Client: The site is on a HEAT repeat domain-containing protein from Pseudomonadota, and it mixes acidic and basic side chains with aromatic rings. How can a minibinder cover the rings while satisfying the charges?

The target sequence is MLKQDKEDFIAFASGGREHTAQVVQRLNARGLGHFEDHPLSAKLVRQHLGGLISLWNDNPVPGARDWVLQFIADAQIADAQVRPMIREALADKDCPFLPTVLYTMGTAPALFEDCGDLLFALASHPDHEVRWRVAYFISKVRNRSESMVRAIHLLKLDRYDTTQVYVRACGVS

The starting binder is MTYDEILAAIKRLSPEQFRALRRAARRIMREIGVSPGFNLNDPEDLATFLLHLLERARDTDDPELKRAVRAFFRFFRKLTA

Backbone model:
């Protein structure tokens, strides 16, 4: 874990709301894959989960919610406290970070077994990057609801090979 | 290339070759602006990303994106030869 990354994360998760825009800009400037190469500790992220939830609820600046989910997903936080934010985002078909939401759900699929109706609604989403990630998430669920099974049957008709990889992983003929 | 062919090729890589492929995947992801939503440390997710690149290149009219994906797969084929 890089020292500056720890400081920026703490500033993001526990700093004053007026500074959040500046911290988000610094986080964005690091680029894709930075925290995969230089991960934060899961203990540090979990220690600040309350601050991350507050940022989600306050939604103080563009990009804050996306970073909240990225940190939770990268640290693989399996905590019921994240359920309300995930359900809120899934219910918004125009949410610009639905792929991140669906990826985050996949790190703790047992927490979201009751999201079948929301997932079925997204199975016809116009963006194929959302659709294949619906199949991806359902492929990780042990106790699939009837709505999840219906979603997979709809996704069998999808023209993208990426979607079919995860439809096949579900084992539904 | 099919998903199964891509995954098999990735699984034959040494740890050093796998890291090189992952770095190249991150570079092209940045270049074309694809949402990361993958764990590129996982060979199955990396194979899915490579398949996604082929689909993007097939479906796009952008010659720069086509060139970037072709260059990436030239590297991938040399790496996995």
């Amino acid at each position: 874990m890089l020292k500056q990354d720890k400081e920026d994360f703490i500033a993001f998760a526990s700093g004053g709301r007026e500074h959040t825009a500046q911290v988000v800009q610094r986080l964005n400037a690091r680029g894709l894959g930075h925290f995969e190469d230089h991960p934060l500790s899961a203990k540090l992220v979990r220690q600040h989960l309350g601050g991350l939830i507050s940022l989600w609820n306050d939604n103080p600046v563009p990009g804050a919610r996306d970073w909240v989910l990225q940190f939770i997903a990268d640290a693989q936080i399996a905590d019921a406290q994240v359920r309300p934010m995930i359900r809120e985002a899934l219910a918004d078909k125009d949410c610009p970070f639905l792929p991140t939401v669906l990826y985050t759900m996949g790190t703790a699929p047992a927490l979201f077994e009751d999201c079948g109706d929301l997932l079925f609604a997204l199975a016809s989403h116009p963006d194929h990057e959302v659709r294949w990630r619906v199949a991806y998430f359902i492929s990780k669920v042990r106790n699939r609801s009837e709505s999840m099974v219906r979603a997979i049957h709809l996704l069998k008709l999808d023209r993208y090979d990426t979607t079919q990889v995860y439809v096949r992983a579900c084992g539904v003929s | 290339m099919t998903y199964d062919e891509i995954l098999a090729a990735i699984k034959r890589l040494s740890p050093e070759q796998f890291r090189a492929l992952r770095r190249a995947a991150r570079r092209i992801m940045r270049e074309i602006g694809v949402s990361p939503g993958f764990n590129l440390n996982d060979p199955e997710d990396l194979a899915t990303f490579l398949l996604h690149l082929l689909e993007r290149a097939r479906d796009t009219d952008d010659p720069e994106l086509k060139r970037a994906v072709r260059a990436f797969f030239r590297f991938f084929r040399k790496l996995t030869a």

Consultant: Burying a ring is generally favorable, but burying a charge without a partner is costly. The structures and binding effects I describe are all computed, not measured. Each mutant of the binder is compared with the reference, the best design so far.

Client: What does Pro36Val do, in the loop between helices 2 and 3?

Consultant: It is predicted to be neutral, so the reference stands. Proline only grazes the target's Arg133, and valine brushes that residue, Pro99 and Thr100, apparently too lightly to matter.

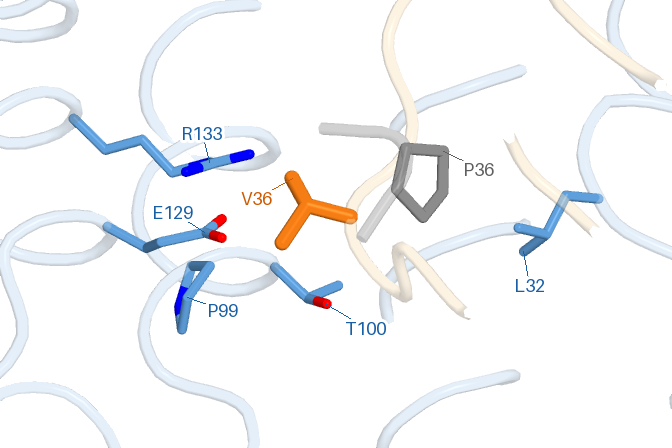
Pro36Val near target Pro99, Thr100 and Arg133, with the old side chain gray, the new one orange and target residues blue. In every panel, a dashed line is a polar contact in that particular model; the text goes by what most predictions agree on, which may be fewer bonds.

Client: And Leu51Glu + Glu55Asn, in helix 3?

Consultant: Predicted affinity is far lower, and the mutant has no reliable docked position. In the reference, Leu51 rests against the target's Asp161, while Glu55 hydrogen-bonds to target Thr162 and the backbone of Asp161 and Thr162. Glutamate at 51 may repel Asp161, and the shorter asparagine may not reach those partners, but the effects cannot be separated.

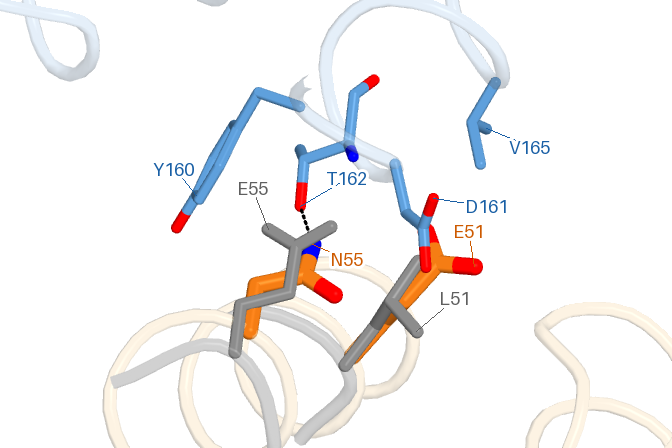
Leu51Glu + Glu55Asn beside target Tyr160, Asp161 and Thr162.

Client: How about Leu40Phe, in the loop?

Consultant: It is strongly favored by the calculation and becomes the reference. Either side chain only skims the target's Glu36, so direct contact does not explain the gain. The backbones of binder Ser35 and Pro36 gain hydrogen bonds to target Glu129 and Thr100, respectively, and binder Leu51 now meets target Thr162. Perhaps the ring settles the loop into a better shape.

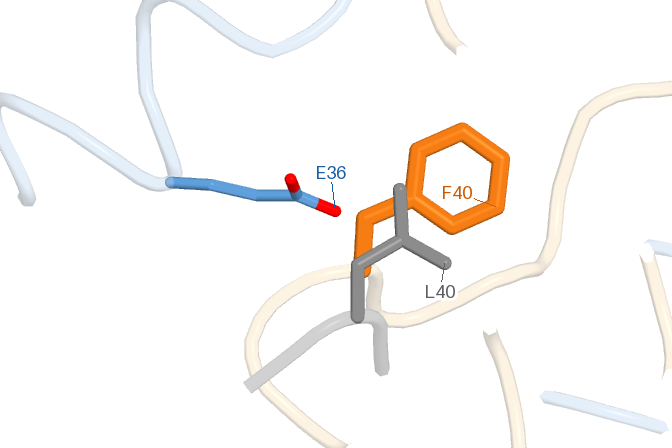
Leu40Phe near target Glu36.

Client: What happens with Asp45Gln, in helix 3?

Consultant: Predicted affinity is lower. Aspartate lies just at the edge of target Tyr103 and Tyr136, whereas the longer glutamine hydrogen-bonds to Tyr136. However, the binder loses hydrogen bonds from Pro36 to target Thr100 and from His52 to target His128, so the new bond may come at the expense of the wider fit.

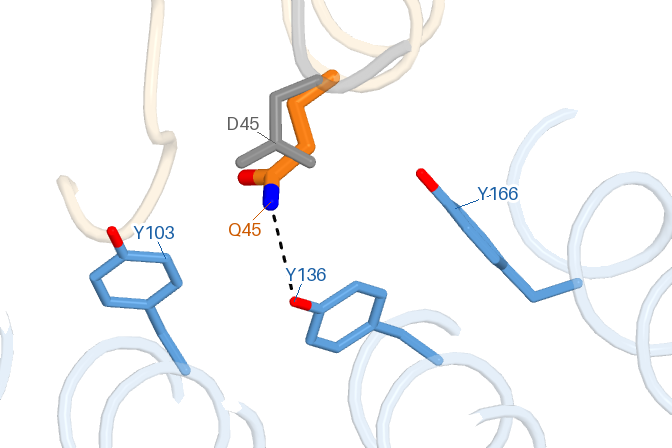
Asp45Gln with target Tyr103, Tyr136 and Tyr166.

Client: Thr48Met, one turn along?

Consultant: The calculation disfavors it. Threonine nestles against target Trp132 and Tyr166 and hydrogen-bonds to the tyrosine. Methionine extends the packing to target Thr162 and Val165 but gives up that bond, and the binder's loop loses backbone bonds too. A compact hydroxyl side chain seems to suit this spot better.

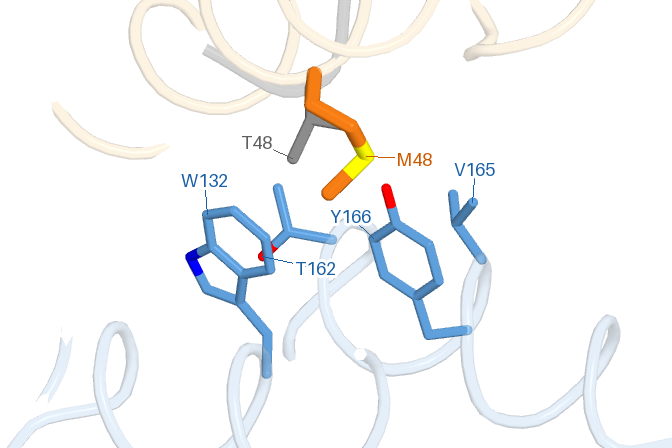
Thr48Met among target Trp132, Thr162, Val165 and Tyr166.

Client: What about Glu55Asn + Asp59Pro, in the same helix?

Consultant: The pair is predicted to be strongly deleterious, with no trustworthy binding arrangement. Besides replacing Glu55, it removes Asp59's salt bridge to target Arg159 and hydrogen bond to target Tyr160. Proline can also distort a helix. Both mutants containing Asn55 fare badly, though neither isolates it.

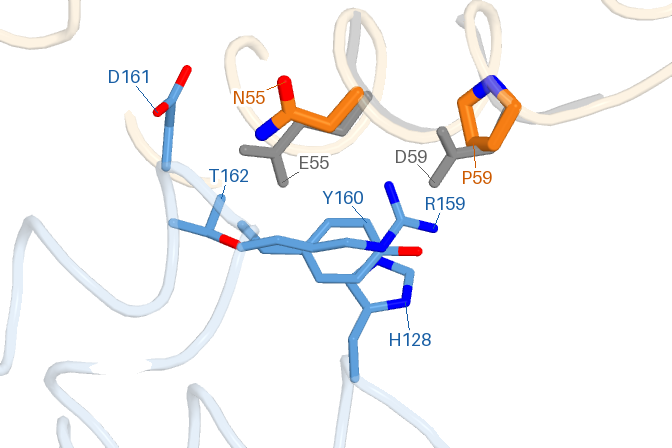
Glu55Asn + Asp59Pro laid onto the reference's pose, with target Arg159, Tyr160, Asp161 and Thr162.

Client: And Glu44Leu, early in helix 3?

Consultant: Predicted affinity is much lower. Glutamate hardly reaches the target's Tyr166, and leucine makes no lasting contact. The backbone of binder Pro36 switches from target Thr100 to Arg133, suggesting a shift in fit, but the contacts do not account for so large a loss.

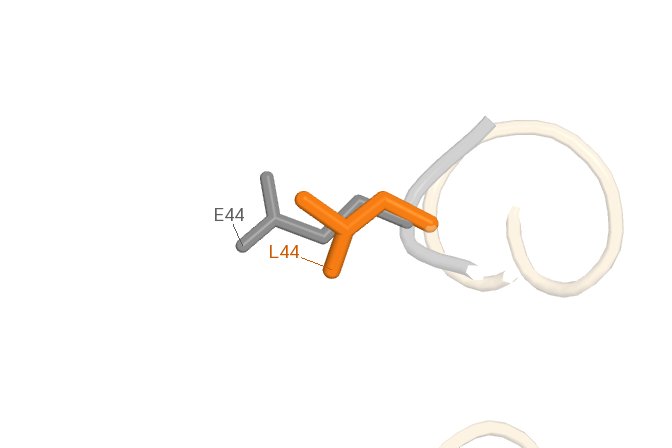
Glu44Leu, with no target residue close enough to draw.

Client: How does Tyr3Val + Ser35Thr fare, in helix 1 and the loop?

Consultant: It is disfavored by the calculation. Valine still touches target Val165, as tyrosine does. Serine sits against target Pro99 and hydrogen-bonds to Glu129, while threonine loses these contacts and bonds to target Arg133 through its backbone. The added methyl may crowd the loop, although the smaller residue at 3 could also contribute.

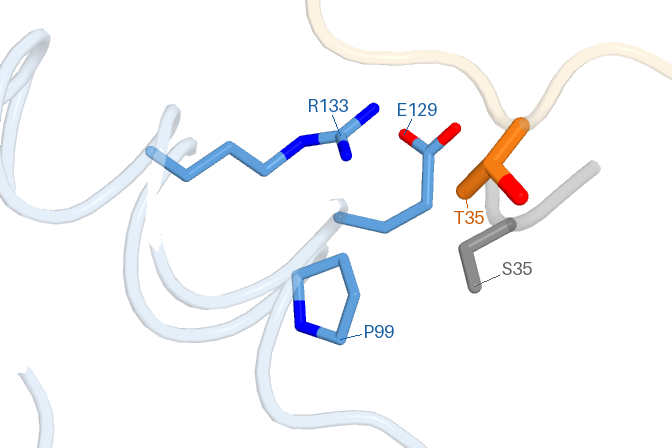
Ser35Thr with target Pro99, Glu129 and Arg133.

Client: Arg22Ile + Arg56Tyr, in helices 2 and 3?

Consultant: Here predicted affinity is far lower. Arg22 forms a salt bridge with target Asp37 and Arg56 with target Glu129, and neither replacement holds on to the target. Binder Arg30 picks up Asp37, but binder Arg26 loses its bridge to target Glu36. Removing positive charge opposite these acids is a plausible cause.

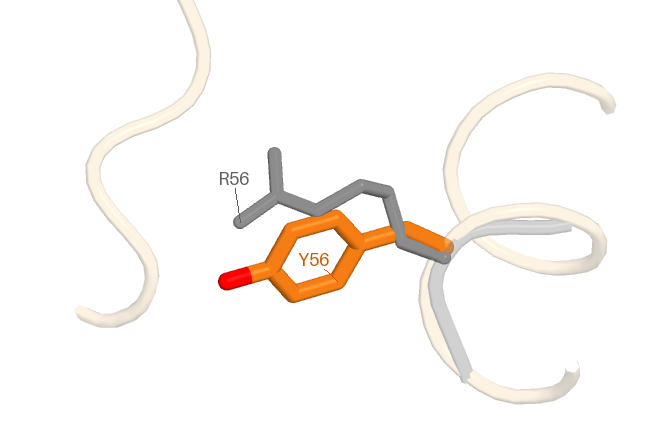
Arg56Tyr, with the old binder laid onto the new pose and no target residue close enough to draw.

Client: And Arg22Lys + Ala71Arg, in helices 2 and 4?

Consultant: This is predicted to be beneficial, and both substitutions join the reference. Lysine preserves the salt bridge to target Asp37, while position 71 has no stable target contact before or after. The contacts leave the gain unexplained, and neither substitution can be credited alone.

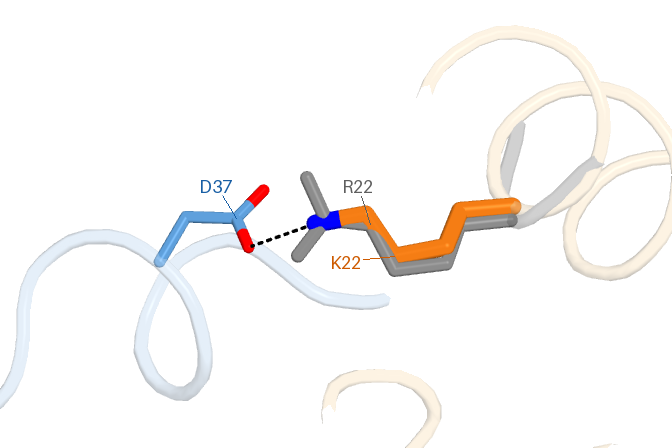
Arg22Lys beside target Asp37.

Client: What of Arg26Ile + Glu44Gln, in helices 2 and 3?

Consultant: The calculation disfavors the pair. Arg26 lies along target Leu32 and Gly33 and forms salt bridges with Glu36 and Asp37, whereas isoleucine retains only the Gly33 contact. Glutamine, like glutamate, just brushes target Tyr166. The lost bridges are a likely cost, but position 44 may share the blame.

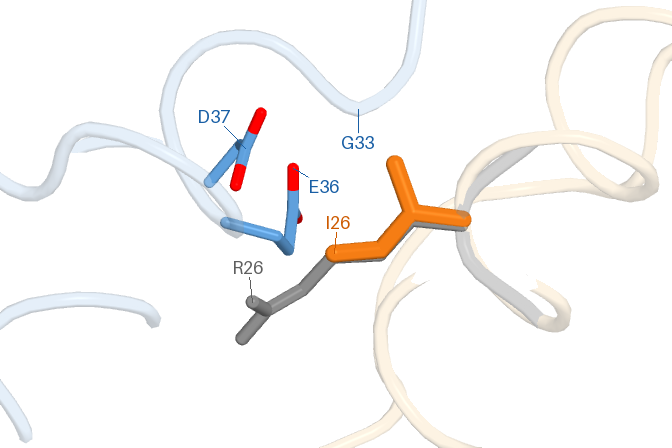
Arg26Ile with target Gly33, Glu36 and Asp37, the old binder laid onto the new pose.

Client: Tyr3Phe + Phe38Leu, in helix 1 and the loop?

Consultant: Predicted affinity is lower. Position 3 still meets target Val165 and position 38 target Trp132, but the loop's backbone hydrogen bonds rearrange. Leucine may cover the tryptophan less well than a ring does, or the tyrosine hydroxyl may matter.

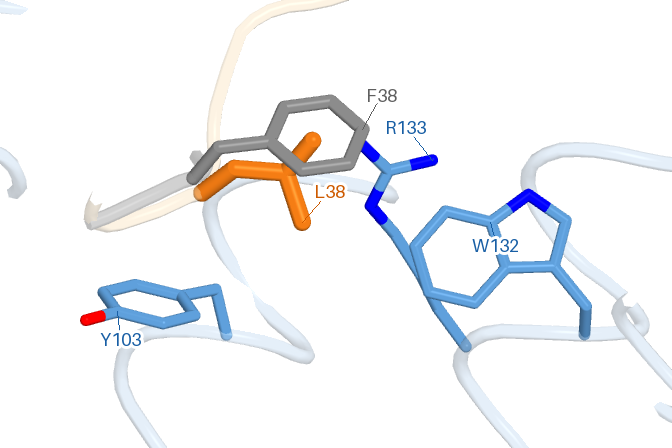
Phe38Leu with target Tyr103, Trp132 and Arg133.

Client: What does Arg58Thr do, late in helix 3?

Consultant: Predicted affinity is essentially unchanged, and the reference keeps arginine. That side chain only grazes target Tyr160 and threonine makes no persistent contact, so there seems to be little to lose.

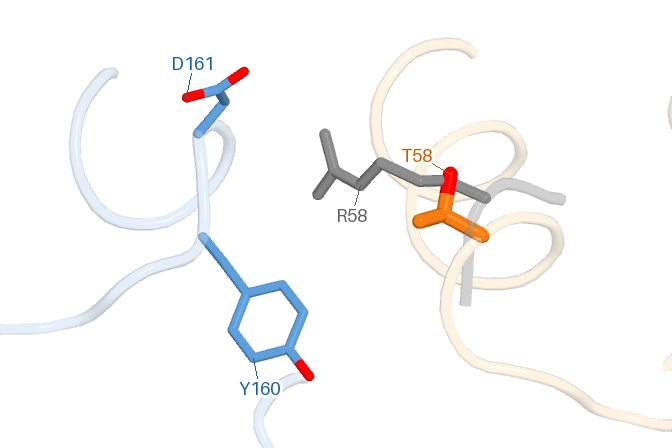
Arg58Thr near target Tyr160 and Asp161.

Client: And Glu44Ile, back near the start of that helix?

Consultant: It is strongly disfavored by the calculation. Both residues have only marginal contact with target Tyr166, yet the binder's loop changes its bonding to target Thr100 and Arg133. Since leucine also fares badly, I infer that this position prefers a polar or acidic residue, for reasons the direct contacts do not reveal.

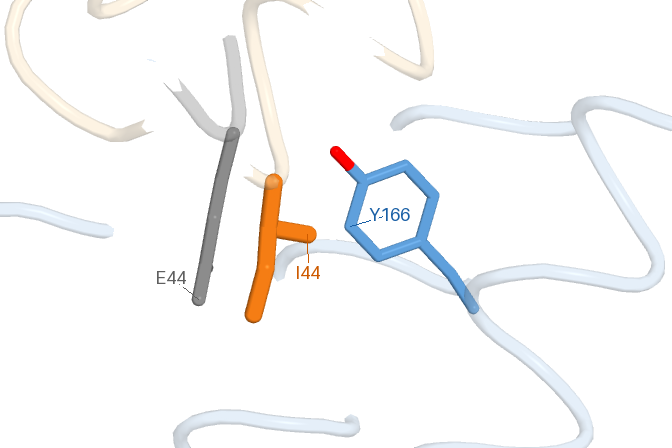
Glu44Ile near target Tyr166.

Client: How about Asn39His, in the loop?

Consultant: It is predicted to be deleterious. Asparagine scarcely meets target Glu36 and Tyr103, while histidine hydrogen-bonds to the first and leans on the second. Meanwhile, binder Ser35 leaves target Pro99, and binder Asn41 loses its bond to the target's Glu36 backbone. The larger side chain may displace its neighbors.

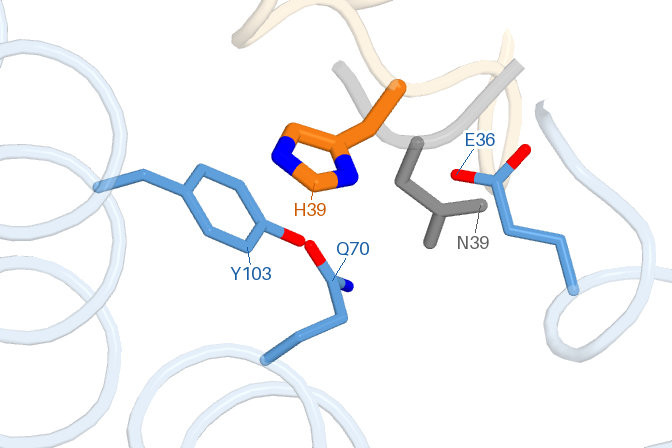
Asn39His with target Glu36, Gln70 and Tyr103.

Client: Ser35Val, in the same loop?

Consultant: Predicted affinity is much lower. Valine still contacts target Pro99, but it presses on target Glu129 without serine's hydrogen bond. Threonine has a hydroxyl and also appears in a disfavored mutant, so the branching they share may be part of the problem.

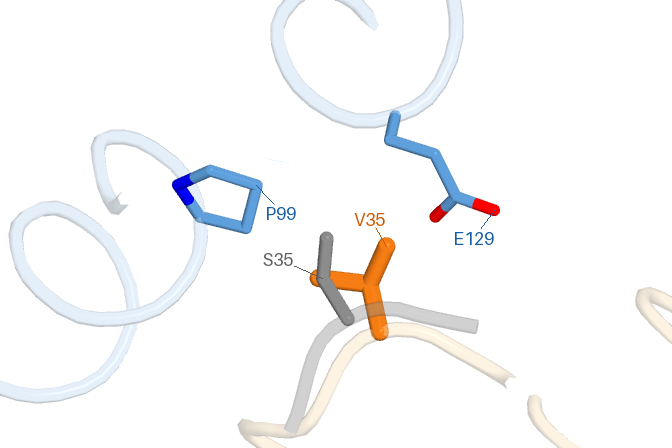
Ser35Val beside target Pro99 and Glu129.

Client: And Gly37Ala + Leu50Val, in the loop and helix 3?

Consultant: The calculation favors this pair, making it the reference. Alanine keeps glycine's backbone hydrogen bond to target Arg133 and adds packing against target Pro99, Thr100 and Tyr103. Neither residue at 50 engages the target steadily. The methyl plausibly fills a small hollow, though its effect is not isolated. Binder Ser35 and Pro36 lose their bonds to target Glu129 and Thr100, so those appear dispensable here.

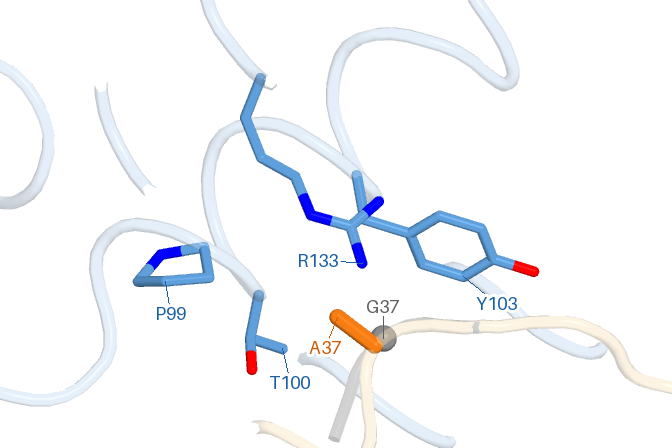
Gly37Ala with target Pro99, Thr100, Tyr103 and Arg133.

Client: Which design is best overall?

Consultant: The one carrying Arg22Lys + Gly37Ala + Leu40Phe + Leu50Val + Ala71Arg. Its modelled interface is confident, and its predicted affinity is far higher than the starting binder's.

Its sequence is MTYDEILAAIKRLSPEQFRALKRAARRIMREIGVSPAFNFNDPEDLATFVLHLLERARDTDDPELKRAVRRFFRFFRKLTA

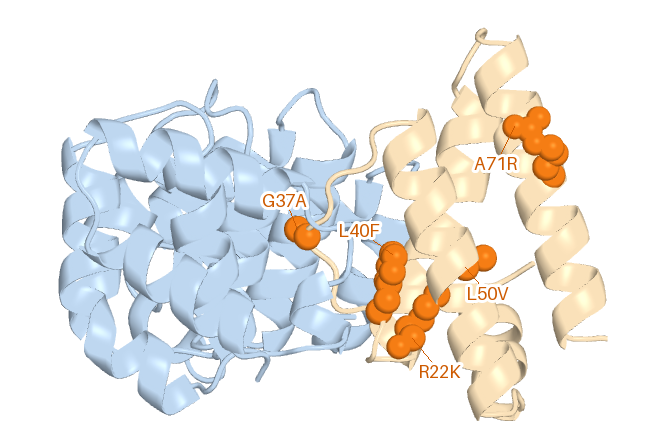
The final complex, with the target pale blue, the binder pale orange and side chains that differ from the start as orange spheres.

Client: So what does this target want from a binder?

Consultant: The predictions favor positive side chains at binder positions 22 and 26, facing target Glu36 and Asp37. In the binder's loop, they favor small residues at 35 and 37 against the target's Pro99 patch, and phenylalanine at 40, with Phe38 retained on target Trp132.

Along binder helix 3, they favor Thr48's hydroxyl for target Tyr166, hydrophobic Leu51, and Glu55 and Asp59 to engage the target stretch from Arg159 to Thr162. Binder His52 also hydrogen-bonds to target His128 and Glu129, though no mutant tests it. Some of these preferences rest on paired substitutions and remain tentative.

The predictions argue against leucine or isoleucine at binder position 44, branching at 35, and stripping away salt bridges. They also disfavor the larger side chains tried at 39, 45 and 48, which gain local contacts while the binder loses others.